# Antibody Fv design against the atr1 carrier domain

Target, the carrier domain of non-reducing polyketide synthase atr1 from Stereocaulon alpinum: NGAAKKLKSLIASYVGIAEDAISDDANIADLGVDSLAATELADEISNDFAKEIDGGELPMMTFGELCRIVAPEMAAK

Starting Fv: VH: EVQLLESGPGLVKPSQTLSLTCTVSGGPISGRLVQWSWIRQHPGKGLEWIGYIFYDGSTNYNPSLKSRVAMSVDTSKNQFSLTLSSVTAADTAVYYCARGNKVLKYFRIWGQGTLVTVSS VL: DIQMTQSPSSLSASVGDRVTIACRASQSIGDDLNWYQQKPGKAPKLLIYAADSLQSGVPSRFSGSGSGTDFTLTISSVRPEDFATYFCQQLDGSSATFGQGTKVDIK

The site was mostly helical, spanning Gly2 to Tyr14 and Leu36 to Phe49, plus loop residues Ala50 and Lys51. Target residues carry no prefix, while H: and L: mark the binder's heavy and light chains, each numbered sequentially. All structures and outcomes were computed, and none had experimental confirmation.

Each trial was made on the running best and compared with it.

## 1. H:Val103Ala

In silico, H:Val103Ala lowered affinity for the target. In CDR-H3, valine had rested against Ser9 and Leu10 and made a backbone hydrogen bond to Lys6. Alanine kept only the Leu10 contact, probably being too small to cover this patch. Valine stayed.

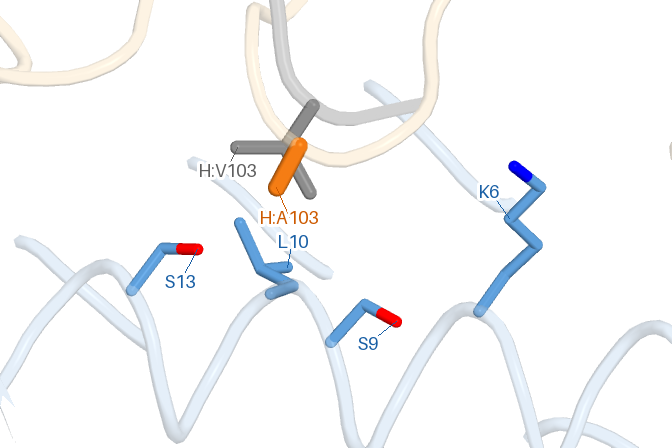
H:Val103Ala near Lys6, Ser9 and Leu10, with the old side chain gray, the new one orange and target residues blue. Each close-up shows one of several predicted models, with close polar atoms joined by dashes; the text counts only contacts that most of the models share.

## 2. H:Gly31Tyr/L:Tyr49Val

Predicted binding deteriorated after H:Gly31Tyr/L:Tyr49Val. The new CDR-H1 tyrosine hydrogen-bonded to Asp43 and lay against Glu44, which glycine had only grazed. However, valine in the light framework lost the old ring's contacts with Ala3, Lys6 and Phe49. That loss may have outweighed the gain, and neither mutation was kept.

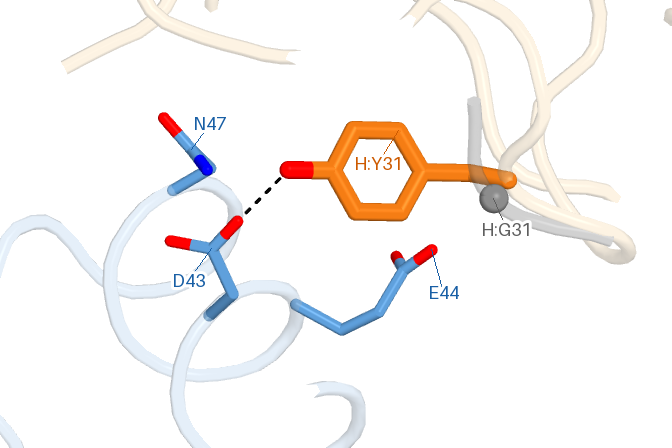
H:Gly31Tyr beside Asp43, Glu44 and Asn47.

## 3. H:Arg108Lys/L:Leu54Phe

Modelled engagement of the target by the H:Arg108Lys/L:Leu54Phe variant waned sharply, leaving no reliable pose. H:Arg108 in CDR-H3 had bonded to the Asn47 backbone and touched Ala50, while L:Leu54 in CDR-L2 had no lasting contact. Lysine keeps the charge but lacks arginine's reach and multiple donors, though the bulkier phenylalanine could also have interfered. Both were dropped.

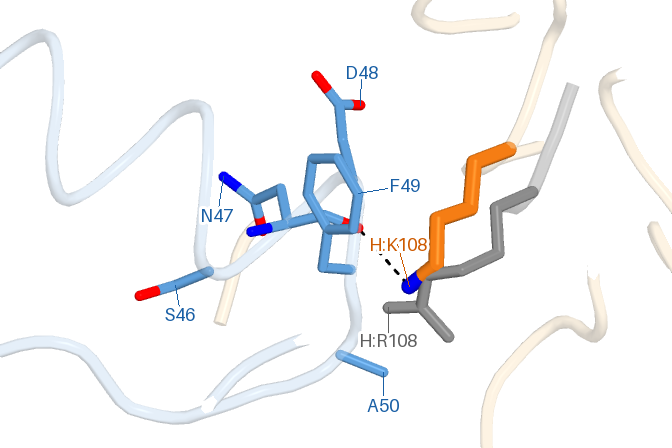
H:Arg108Lys near Asn47, Asp48 and Ala50.

## 4. H:Phe107Thr/L:Gln55Arg

In silico, H:Phe107Thr/L:Gln55Arg greatly reduced affinity, and the complex could not be placed with confidence. L:Gln55 had hydrogen-bonded to the Asp48 backbone, where a longer, charged arginine may fit poorly. H:Phe107 had no stable target contact but may have supported CDR-H3. The pair was discarded.

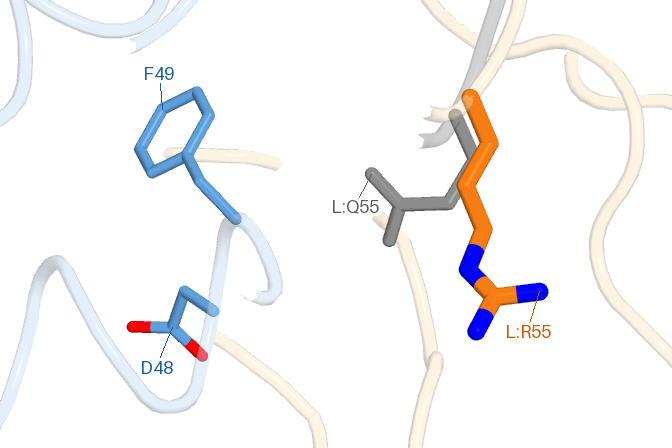
L:Gln55Arg beside Asp48 and Phe49.

## 5. L:Asp32Phe

Predicted binding deteriorated severely after L:Asp32Phe, with no dependable pose. This CDR-L1 aspartate had formed a salt bridge with Lys6. Phenylalanine removed the charge and added bulk, so the result suggested that Lys6 needs a compact acidic partner here. Aspartate was retained.

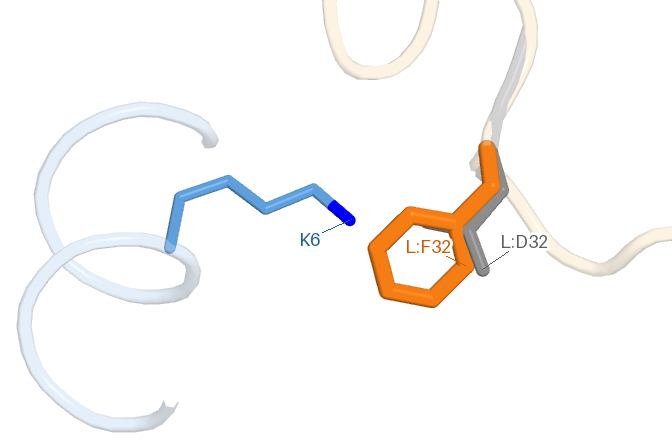
L:Asp32Phe near Lys6, with the variant laid onto the earlier design's pose.

## 6. H:Arg32Tyr/H:Arg99Thr

Computed engagement by the H:Arg32Tyr/H:Arg99Thr variant fell steeply, and its placement was uncertain. H:Arg32 had leaned on Tyr14, while H:Arg99 in CDR-H3 had touched Asn47 and formed a salt bridge with Asp48. Removing two positive charges facing an acidic helix was a plausible cause. Both arginines stayed.

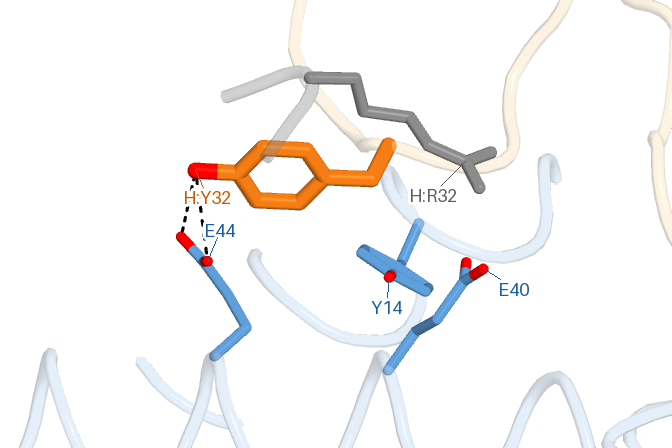
H:Arg32Tyr near Tyr14, Glu40 and Glu44.

## 7. H:Tyr106Gln/L:Gln55Arg

In silico, H:Tyr106Gln/L:Gln55Arg lowered affinity drastically and yielded no trustworthy pose. Both original residues had hydrogen-bonded to the Asp48 backbone, and the CDR-H3 tyrosine had also packed against that residue. L:Gln55Arg had now appeared in two large losses, but never alone, so its share was unclear. Neither mutation was kept.

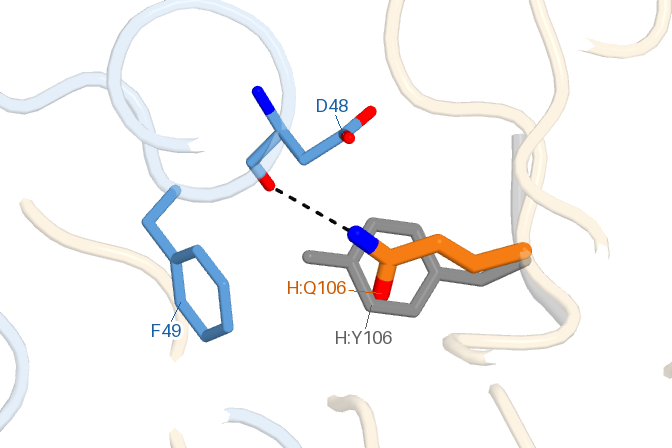
H:Tyr106Gln beside Asp48 and Phe49.

## 8. H:Arg32Phe/H:Leu104Gln

Predicted binding worsened after H:Arg32Phe/H:Leu104Gln. Phenylalanine still met Tyr14. Glutamine preserved leucine's contacts with Lys6, Asp48 and Phe49 and added hydrogen bonds to the first two, while H:Val103 lost Leu10 and L:Ala50 lost Gly2 and Lys6. Burying a polar amide beside Phe49, or losing arginine's charge, may have cost more than the new bonds returned. The pair was dropped.

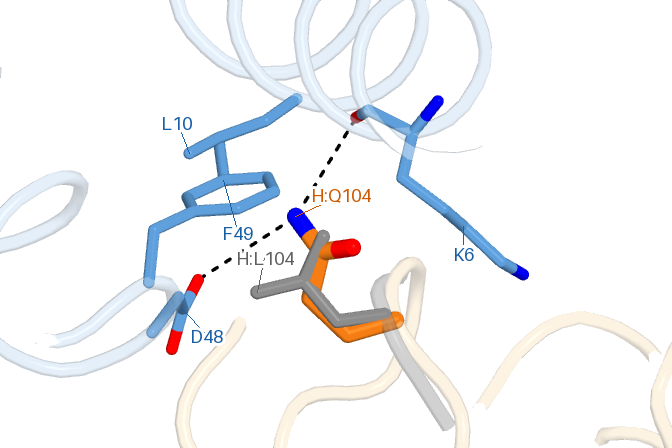
H:Leu104Gln among Lys6, Leu10, Asp48 and Phe49.

## 9. L:Leu54Ile

Modelled engagement by the L:Leu54Ile variant was essentially unchanged. Neither isomer made lasting contact with the target, which probably explained the tolerance. The running best kept leucine.

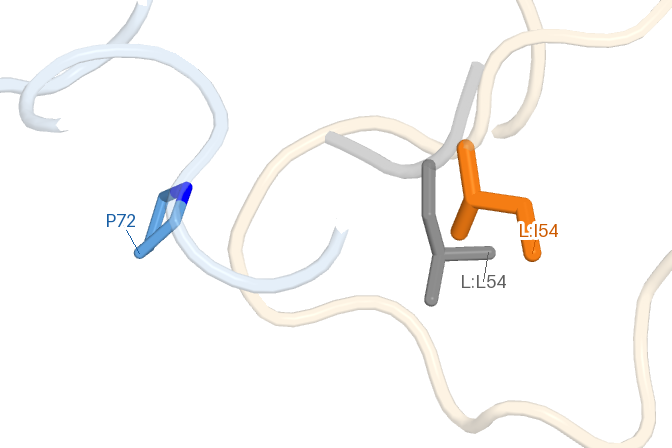
L:Leu54Ile with Pro72 of the target.

## 10. H:Gly31Arg/L:Ser53Thr

In silico, H:Gly31Arg/L:Ser53Thr raised affinity. Arginine reached the acidic helix, lying against Glu40 and forming salt bridges with Asp43 and Glu44. H:Arg99 also gained a bridge to Glu44, although H:Val103 lost Lys6 and Leu10. In CDR-L2, threonine traded serine's bond to the Ala3 backbone for packing against Gly2 and Ala3. Charge pairing was the likeliest benefit, but neither mutation was tested alone. This became the running best.

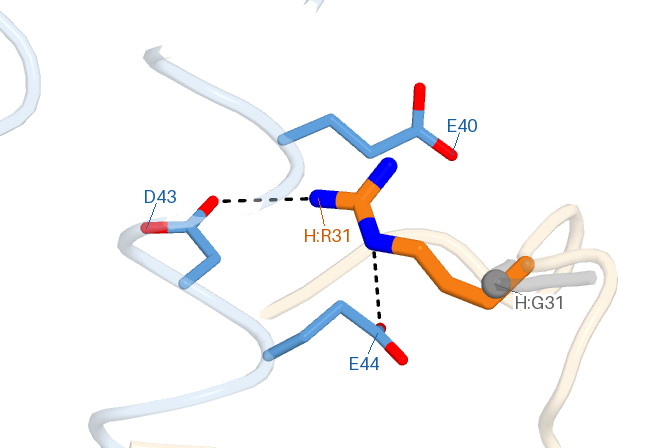
H:Gly31Arg facing Glu40, Asp43 and Glu44.

## 11. H:Val34Pro/H:Tyr106Leu

Predicted binding deteriorated greatly after H:Val34Pro/H:Tyr106Leu. Proline pressed against Glu44, which valine had only brushed, but leucine lost both the packing and the backbone bond that tyrosine had made at Asp48. Position 106 may need a ring, or proline may have distorted CDR-H1. Both were rejected.

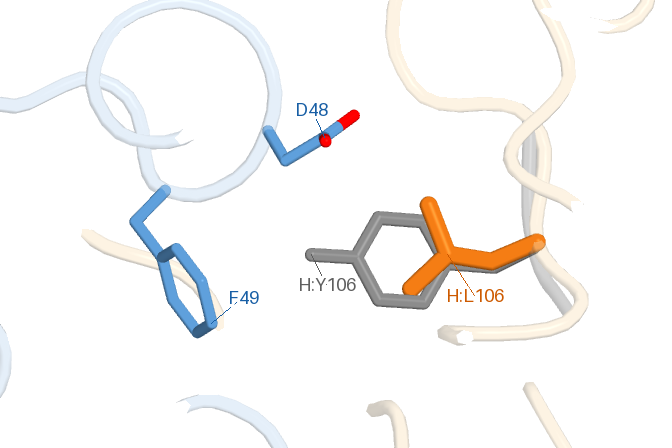
H:Tyr106Leu near Asp48 and Phe49.

## 12. H:Leu33Ile/L:Tyr49Met

Computed engagement by the H:Leu33Ile/L:Tyr49Met variant waned strongly. Isoleucine kept Tyr14 and added Glu44, but methionine held only Lys6, giving up Ala3 and Phe49. The salt bridges from H:Arg31 to Glu44 and H:Arg99 to Asp48 also disappeared. Together with trial 2, this suggested that the broad ring of L:Tyr49 mattered, although both trials included a second mutation. The running best stood.

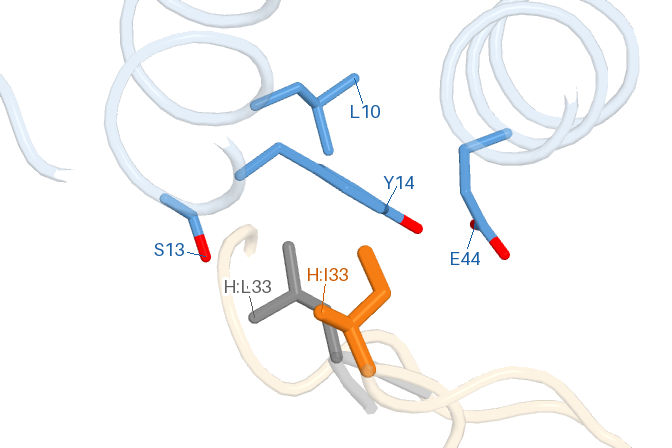
H:Leu33Ile near Ser13, Tyr14 and Glu44.

## 13. L:Ser56Arg

In silico, L:Ser56Arg left affinity about the same. Serine, in CDR-L2, had only skimmed Phe49, Ala50 and Lys51. Arginine lay along Ala50, Lys51 and Pro72 and bonded to the Val70 backbone, but repulsion from Lys51 may have offset these gains. It was not carried forward.

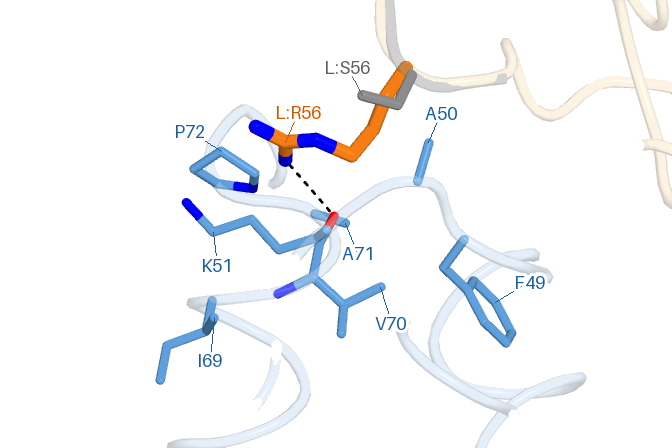
L:Ser56Arg near Ala50, Lys51, Val70 and Pro72.

## 14. H:Tyr106Phe/L:Ser56Thr

Predicted binding improved after H:Tyr106Phe/L:Ser56Thr. Phenylalanine gave up the bond to the Asp48 backbone but packed against both Asp48 and Phe49, suggesting that the ring mattered more than the hydroxyl. Threonine bonded to the Phe49 backbone and settled against Ala50 and Lys51. Elsewhere, H:Arg32 gained a salt bridge with Glu40. Credit could not be divided, and both mutations entered the running best.

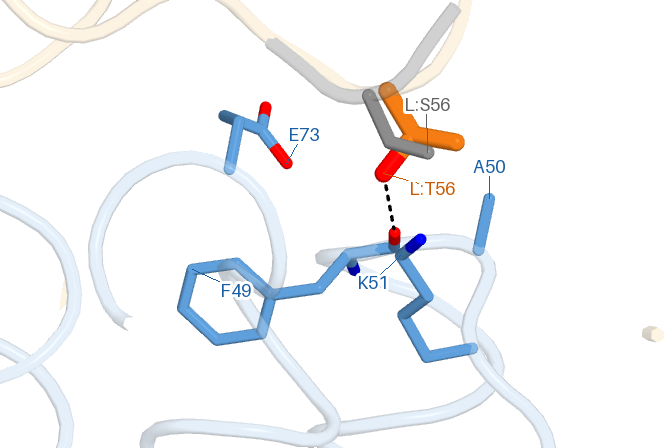
L:Ser56Thr beside Phe49, Ala50 and Lys51.

## 15. H:Leu33His

Modelled engagement intensified with H:Leu33His. In CDR-H1, leucine had simply rested against Ser13 and Tyr14. Histidine hydrogen-bonded to Ser13, Tyr14 and Glu44 while packing against the last two. Its compact ring can both donate and accept hydrogen bonds, which apparently suited this polar junction between helices. The variant became the running best.

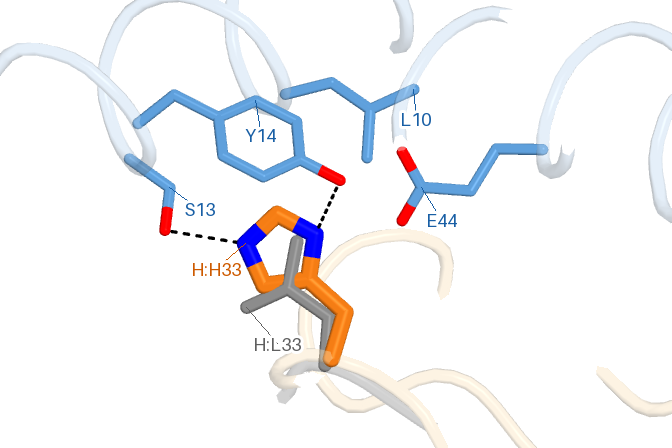
H:Leu33His among Ser13, Tyr14 and Glu44.

## 16. H:Ser30Asn

In silico, H:Ser30Asn made no clear difference to affinity. Both side chains sat at the edge of CDR-H1 and only grazed Glu40, probably too distant to contribute. Serine stayed.

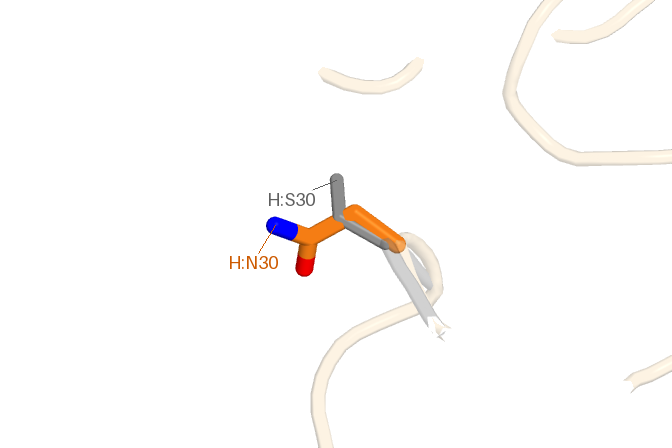
H:Ser30Asn, with no target residue close enough to be drawn.

## 17. L:Thr56Val

Predicted binding remained comparable after L:Thr56Val. Valine, similar in shape but lacking the hydroxyl, kept Ala50 and Lys51 and lost the bond to the Phe49 backbone. H:Phe106 also lost its Phe49 contact. Neither interaction seemed essential, and threonine was retained.

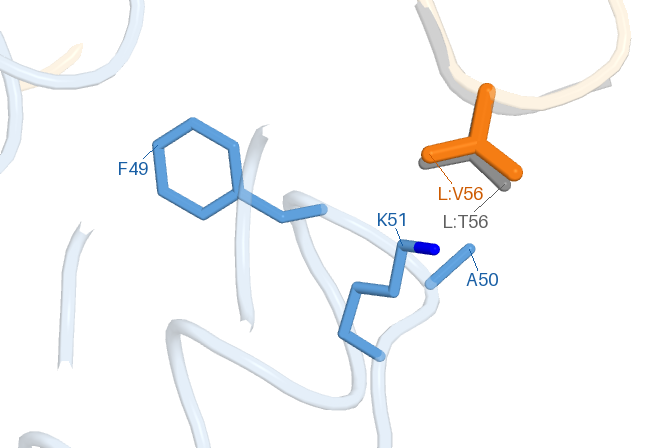
L:Thr56Val beside Phe49, Ala50 and Lys51.

## The best design and what the target wants

The best design, from trial 15, carried H:Gly31Arg/H:Leu33His/H:Tyr106Phe/L:Ser53Thr/L:Ser56Thr. Its predicted binding was far better than that of the starting Fv, and its interface was modelled with confidence.

Final Fv: VH: EVQLLESGPGLVKPSQTLSLTCTVSGGPISRRHVQWSWIRQHPGKGLEWIGYIFYDGSTNYNPSLKSRVAMSVDTSKNQFSLTLSSVTAADTAVYYCARGNKVLKFFRIWGQGTLVTVSS VL: DIQMTQSPSSLSASVGDRVTIACRASQSIGDDLNWYQQKPGKAPKLLIYAADTLQTGVPSRFSGSGSGTDFTLTISSVRPEDFATYFCQQLDGSSATFGQGTKVDIK

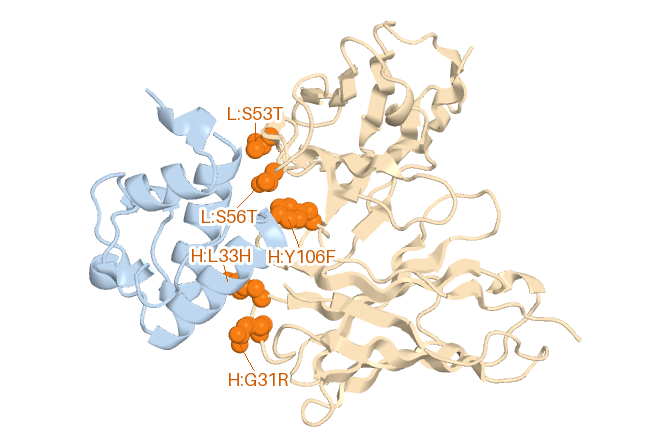
The final complex, with the target pale blue, the binder pale orange and side chains differing from the start as orange spheres.

The predictions favored matching charge on both sides of the site. H:Arg31, H:Arg32 and H:Arg99 paired with Asp43, Glu40 and Asp48, respectively, while L:Asp31 and L:Asp32 paired with Lys5 and Lys6. The junction of Ser13, Tyr14 and Glu44 preferred a polar ring, H:His33.

In the middle, the models favored hydrophobic cover: H:Val103 over Ser9 and Leu10, and H:Leu104 with the aromatic H:Phe106 and L:Tyr49 around Phe49. H:Arg108 and L:Gln55 supplied hydrogen bonds to the backbone of Asn47 and Asp48. Peripheral positions H:30, L:54 and L:56 tolerated conservative changes.

The predictions argued most directly against shrinking H:Val103 or replacing L:Asp32 with a bulky nonpolar residue. Paired mutations also cautioned against removing the central aromatic rings, the arginines or L:Gln55. Extra hydrogen bonds were no guarantee of better predicted binding when they came with a polar group in the hydrophobic center or a positive charge beside Lys51.